Designing a minibinder against a bacterial four helix bundle protein

The target was a bacterial four helix bundle protein, or possibly one domain of it, with this sequence: MATIEKFEDIKSWQKARDLCKSINTLTNKSEFARDWSLKDQIKRSSGSSMDNIAEGFDRNSTKEFRQYLFISKASTSEVKSQLYRALDQEYITKDEFNKAFVLATDVSKLIGGLLNYLKDKNIRKIN

Its site combined helices and loops, and faced an 89-residue minibinder that began as: GKIYRELERLARKILRAHLDGDDDAYFDSGEEAADYILDNVDEGKSEIYVIVALNNAVADLVEAADDDPGASEDDLVSAAADTFMEIIN

Predicted starting complex, target first:
Amino acid sequence: MATIEKFEDIKSWQKARDLCKSINTLTNKSEFARDWSLKDQIKRSSGSSMDNIAEGFDRNSTKEFRQYLFISKASTSEVKSQLYRALDQEYITKDEFNKAFVLATDVSKLIGGLLNYLKDKNIRKIN
Amino acid sequence: GKIYRELERLARKILRAHLDGDDDAYFDSGEEAADYILDNVDEGKSEIYVIVALNNAVADLVEAADDDPGASEDDLVSAAADTFMEIIN
């Protein structure tokens, strides 16, 4: 297992980065790219998913990390919703949807685990 | 020792929760592992470090099980327990 020294070591960040790469590929397809509004929204949401993990970690505060992780998880849910919108417009195939949706689901589960571990009962046990 | 055997038990619970189709490998079983590890780390270890390292280790265990369905459960459990022990040390 790699040591955890910087936000790049965080699995949820790495998976969110993979999600961002997938979204960038999808939004460059000619039909998707022409819908500037949806393209802009989903790129912002996936970027927010990735960036909030990094910023939260670097705050070096359990309370602040939890706050940024909630924002990241919410942004990941927005990506999932926006993938349905892209699918319904036929900008992406079912297979492309499923692949990106699995990535988003993995990101959400990892963030959910972090949020669960960071709740107040763990602090009480340290005392 | 006692700690390592408990880490093996906790890793096995996480693996079984995942294999049984329980989406909560990161919740109840992972939370129990987090509580135990936090109780046993050296004083002064960052809580954020421990929790992130554990989250990574649980993800690695789940991915290893998914990537090789023929893998020995004992081998998967031992690898995870070794990682949990590294977090404590």

On the target, Ile4, Ile10, Phe57 and Phe65 offered a hydrophobic patch, Lys11 and Lys15 supplied positive charge, and a helical stretch ran from Lys109 to Leu118. The binder met them mainly with its second and third helices. All structures and binding outcomes here were computed, not measured. Each trial made substitutions in the working design, the best binder up to that point.

Trial 1 made N55D and N56K, and predicted affinity fell. Both asparagines, on the binder's third helix, had hydrogen bonded to the target backbone, Asn55 at Leu110 and Asn56 at Asp9 and Lys11. Neither replacement kept those bonds, and the binder shifted.

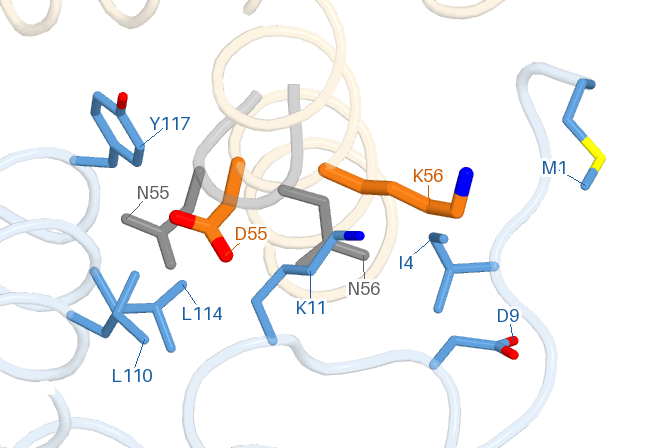
N55D and N56K near target Asp9, Lys11 and Leu110, with old side chains gray, new ones orange and target residues blue. Dashes in these pictures mark polar contacts in a single prediction; a bond that most other predictions lack is treated as absent in the text.

Trial 2, G30V with N55L, scored far below the working design. The new valine, on the second helix, met target Tyr117, and the leucine lay against target Gly113, Leu114 and Tyr117. But the binder moved and the bond to target Leu110 disappeared, so added hydrophobic contact apparently did not compensate.

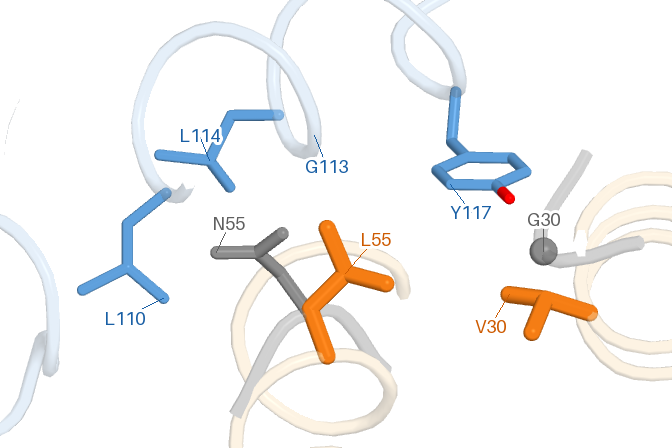
G30V and N55L beside target Leu110, Gly113, Leu114 and Tyr117.

Trial 3 introduced A25E, and predicted affinity rose. Neither side chain at this second-helix position had a steady target contact. Elsewhere, binder Asp35 gained a salt bridge to target Lys121 while other contacts came and went, so the benefit may have been indirect. A25E was carried forward.

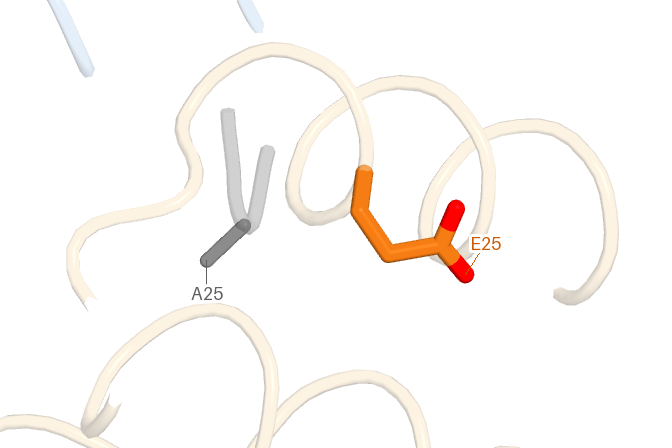
A25E, with the old binder laid onto the new pose and no target residue close enough to draw.

In trial 4, N56L and D60E greatly reduced predicted binding. Leucine still touched target Lys11, but had no amide to bond with the backbone there or at Asp9. The longer glutamate lost binder Asp60's salt bridge to that lysine despite keeping its charge. Either loss could have mattered.

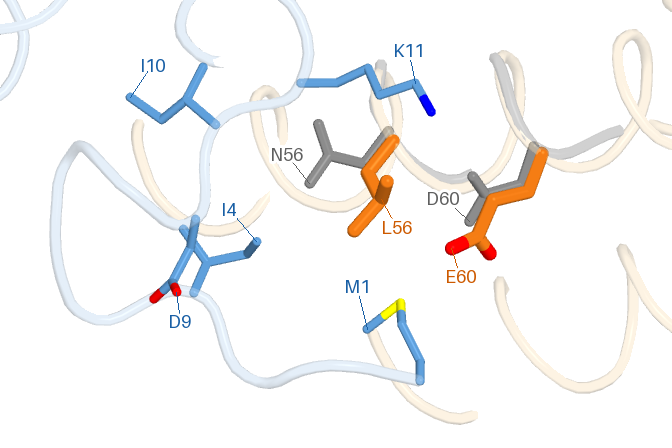
N56L and D60E near target Asp9, Ile10 and Lys11.

Trial 5 paired F27W with V58Y, and predicted affinity decreased sharply. Tryptophan stayed over target Gly112 and Gly113, but lost the phenylalanine's contact with target Lys109 and the backbone hydrogen bond to Asn116. Although the tyrosine reached target Tyr117, one or both larger rings may have fitted poorly.

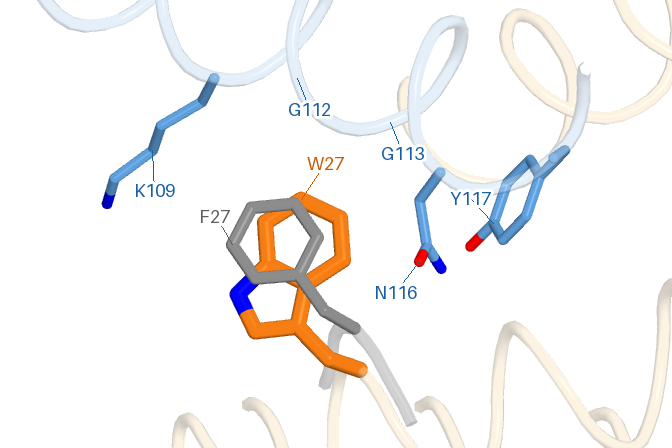
F27W beside target Lys109, Gly112, Gly113 and Asn116.

With G30I and E31Y, trial 6 scored far below the working design. The isoleucine found no lasting partner, and the tyrosine exchanged binder Glu31's salt bridge to target Lys119 for contact with Tyr117. Binder Leu54 and Asn55 both lost touch with that target ring, suggesting that added bulk disturbed the packing around it.

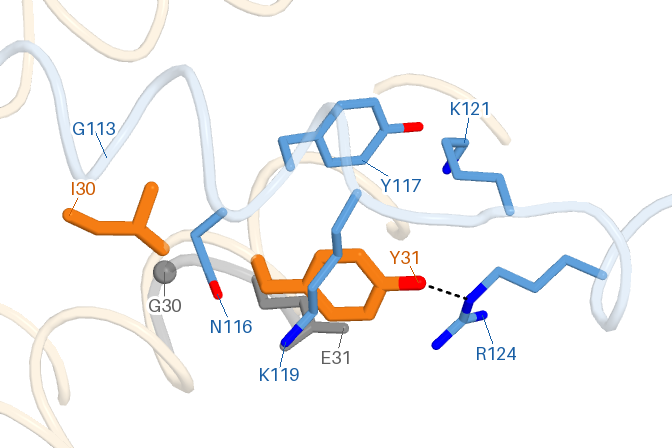
G30I and E31Y near target Asn116, Tyr117 and Lys119.

Trial 7 made Y49K and L54V, and predicted binding improved. On the third helix, the lysine kept the tyrosine's contact with target Ile4, reached Phe57 and formed a salt bridge with Glu5. A hydrocarbon stem with a charged tip plausibly suited that mixed surface. The smaller valine largely withdrew from target Tyr117. Their contributions were not separated, and both joined the working design.

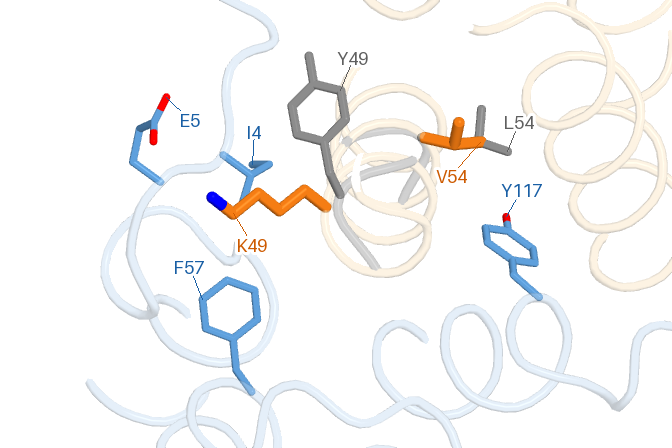
Y49K and L54V with target Ile4, Glu5, Phe57 and Tyr117.

Trial 8 tested N55L alone, and predicted affinity fell steeply. Leucine nestled against target Leu110, Gly113, Leu114 and Tyr117, but could not reproduce the asparagine's hydrogen bond to the Leu110 backbone. This suggested that a compact polar amide suited the spot, even among hydrophobic neighbours.

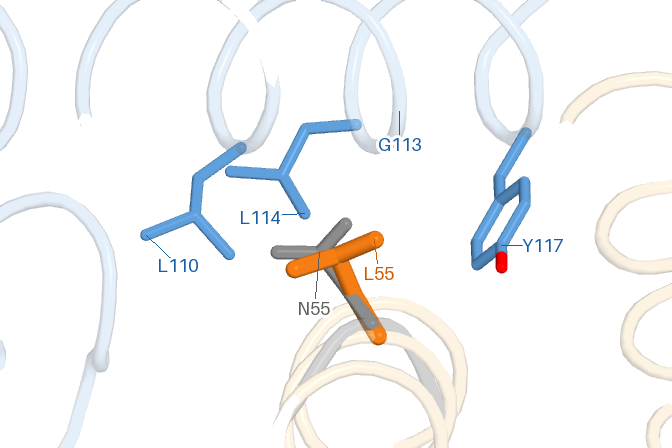
N55L among target Leu110, Gly113, Leu114 and Tyr117.

In trial 9, E47D and N56E brought a large decrease in predicted affinity. Binder Glu47 had only grazed target Thr62, and aspartate held no steady contact. The new Glu56 kept a backbone bond to target Lys11 but lost the one to Asp9, perhaps because a carboxylate cannot donate a hydrogen bond as an amide can.

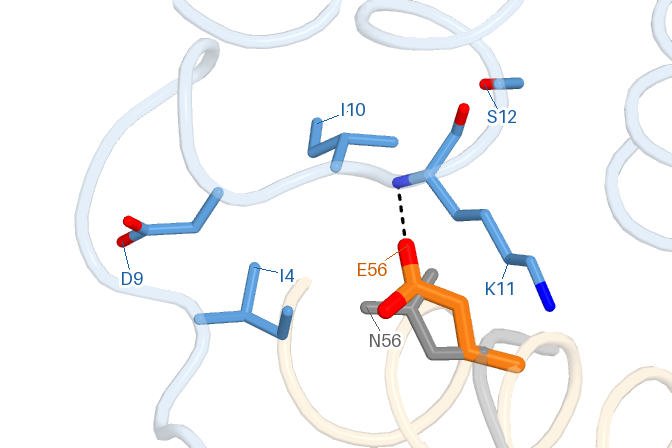
N56E beside target Asp9, Ile10 and Lys11.

Trial 10 combined G30W and E47Y, and predicted binding was reduced. Both positions had been marginal contacts. Now tryptophan covered target Gly113, Leu114 and Tyr117, and tyrosine met target Thr62, Tyr117 and Leu118. However, binder Phe27 and Glu31 lost their hydrogen bonds to target Asn116, which may have outweighed the extra packing.

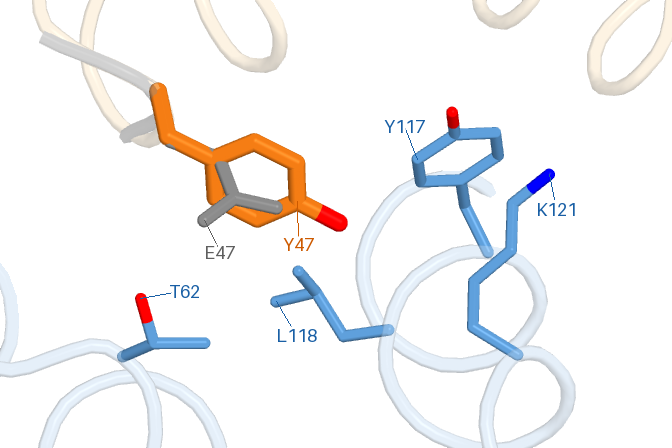
E47Y near target Thr62, Tyr117 and Leu118.

Trial 11, D28N with I87V, left predicted binding essentially unchanged. Before and after, binder position 28 only brushed target Asn116, as position 87 did target Ala2. These conservative substitutions probably had little to disturb, and neither was kept.

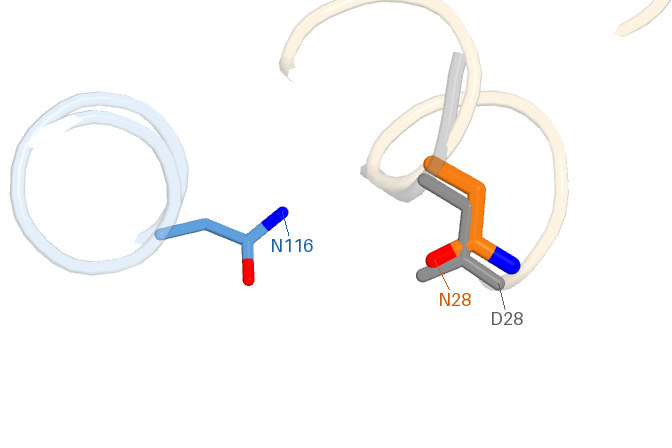
D28N beside target Asn116.

In trial 12, A59H scored about level with the working design. Histidine retained alanine's contact with target Lys11 and extended to Leu110, while binder Glu63 lost its salt bridge to that lysine. Gains and losses may have cancelled, and alanine stayed.

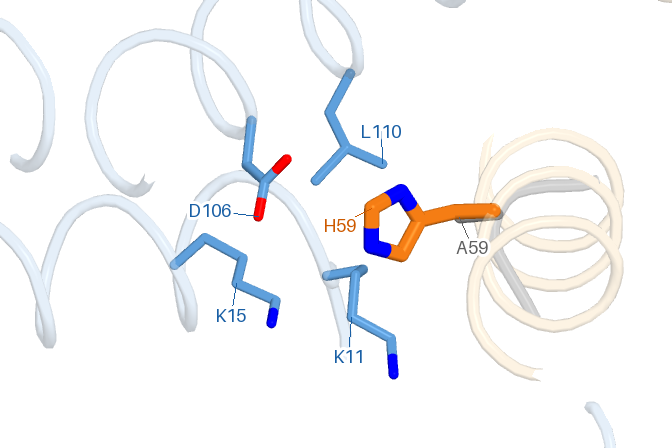
A59H near target Lys11, Lys15 and Leu110.

Trial 13 made F27L and K49R, and predicted affinity held about steady. Leucine preserved the backbone hydrogen bond to target Asn116 but gave up the ring's contacts with Lys109, Gly112 and Gly113. Arginine remained against target Ile4 and Phe57, trading the Glu5 salt bridge for a bond to the Ile4 backbone. Neither was adopted.

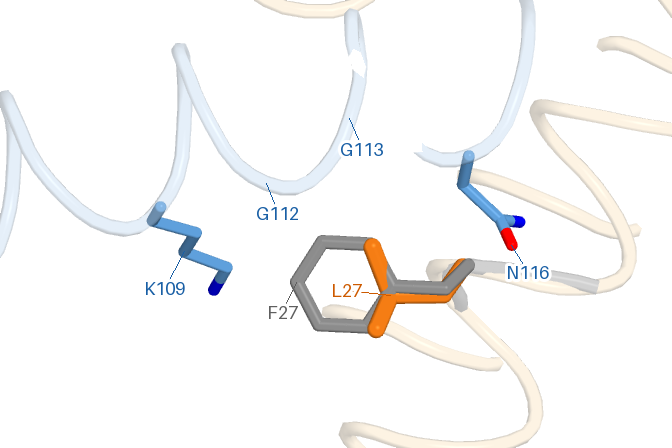
F27L with target Lys109, Gly112, Gly113 and Asn116.

With E31V and N55Y in trial 14, predicted affinity fell sharply. Valine could not make glutamate's polar links to target Asn116 and Lys119. Tyrosine still bonded to the target Leu110 backbone, so having that bond did not by itself protect the design.

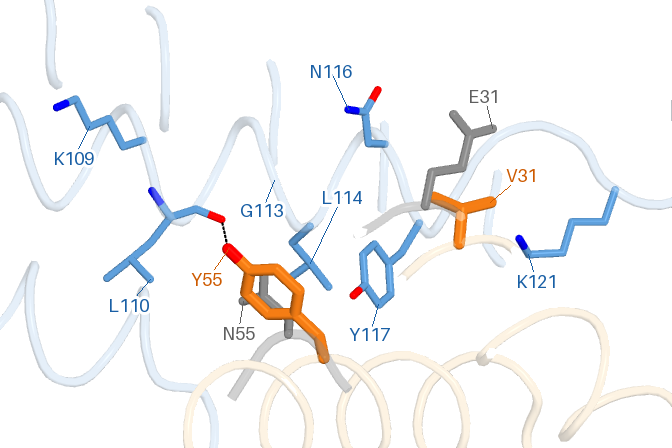
E31V and N55Y near target Leu110, Asn116 and Tyr117.

Trial 15 introduced D23E, with no appreciable change in predicted binding. Binder Asp23 had formed a salt bridge with target Lys109, whereas glutamate found no consistent partner. That bridge therefore seemed dispensable, although the working design kept its aspartate.

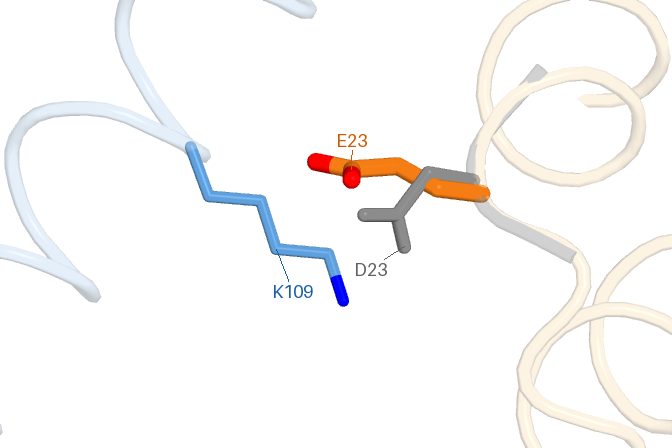
D23E beside target Lys109.

Trial 16, N55F with D60E, scored far below the working design. Phenylalanine rested against target Gly113, Leu114 and Tyr117 without bonding to Leu110, and glutamate again lost the salt bridge to target Lys11. Hydrogen bonds to target Asn116 also vanished, suggesting disruption beyond the substituted positions.

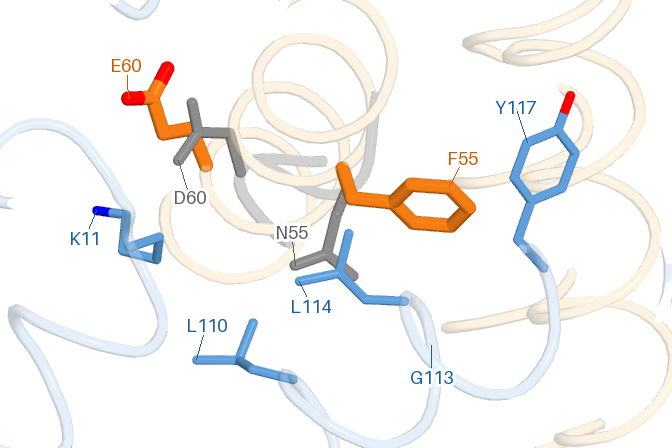
N55F and D60E with target Lys11, Leu110, Leu114 and Tyr117.

In trial 17, I48H and N55W strongly reduced predicted binding. Binder Ile48 had spanned target Phe57, Phe65 and the loop from Asn60 to Thr62. Histidine bonded to the target Arg59 backbone but kept only Asn60 and Phe65 from that set. Tryptophan lost the bond to target Leu110 and the contact with Tyr117, so either substitution could have been responsible.

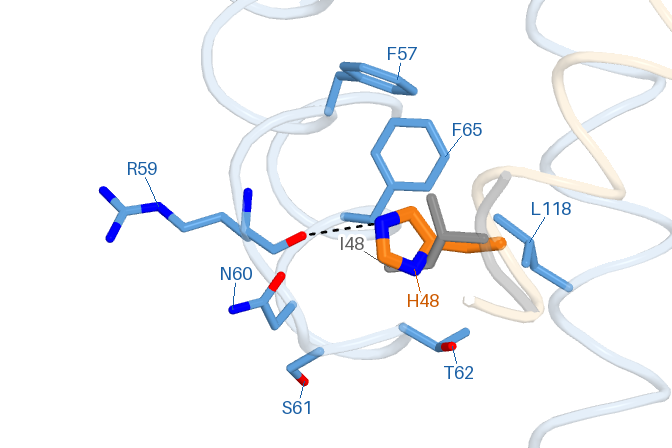
I48H among target Phe57, Arg59, Asn60, Thr62 and Phe65.

Trial 18 paired Y26H with N55Q, and predicted affinity decreased greatly. Histidine lost the tyrosine's contact with target Lys109. Glutamine preserved the bond to target Leu110 and the contacts with Leu114 and Tyr117. Its extra length may have strained the fit, but the contacts did not clearly explain so large a fall.

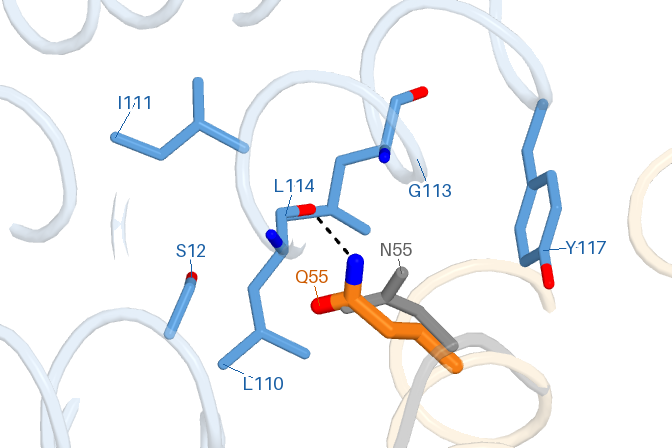
N55Q beside target Leu110, Leu114 and Tyr117.

Trial 19 made V52Y, and predicted affinity fell steeply. Tyrosine kept valine's contacts with target Ile4, Ile10, Phe57 and Phe65, and added Leu114. Yet binder Ile48, a helical turn away, lost target Phe57, Asn60 and Ser61. The larger ring probably overfilled the space and displaced its neighbour.

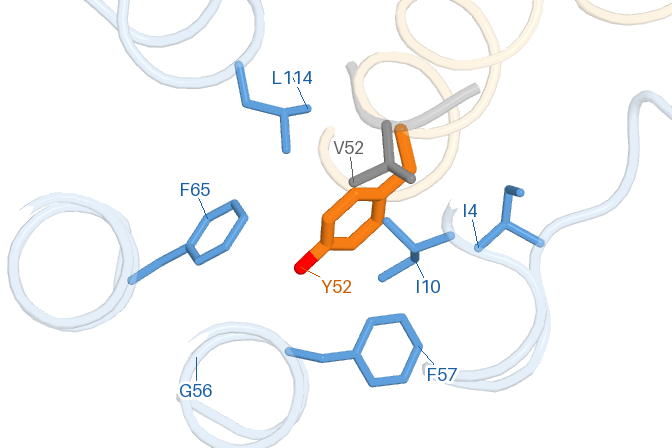
V52Y among target Ile4, Ile10, Phe57, Phe65 and Leu114.

The best design overall carried A25E, Y49K and L54V. It scored far above the start, with a confidently predicted interface, and its sequence was: GKIYRELERLARKILRAHLDGDDDEYFDSGEEAADYILDNVDEGKSEIKVIVAVNNAVADLVEAADDDPGASEDDLVSAAADTFMEIIN

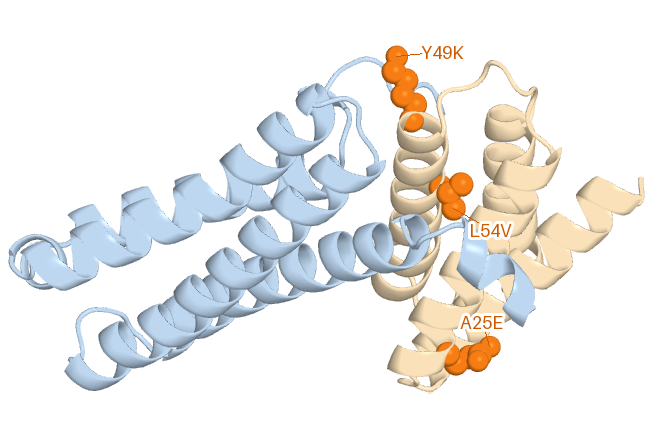
The final complex, with the target pale blue, the binder pale orange and the side chains of A25E, Y49K and L54V as orange spheres.

So what did this target want from a binder? The predictions favored compact hydrophobic side chains, binder Ile48 and Val52, against the patch around target Phe57 and Phe65. They favored short amides, binder Asn55 and Asn56, bonding to the target backbone, with the clearest evidence for Asn55. The favored design also set Asp60 and Glu63 against target Lys11, while its Phe27 and Glu31 held target Asn116.

Gains came with glutamate at binder position 25, away from direct contact, and with a long, positively charged residue at 49 alongside a smaller one at 54. The predictions argued against replacing either asparagine or enlarging Val52 to an aromatic ring. Less certainly, since those substitutions came in pairs, they also disfavored lengthening binder Asp60 or crowding target Tyr117 with bulky side chains.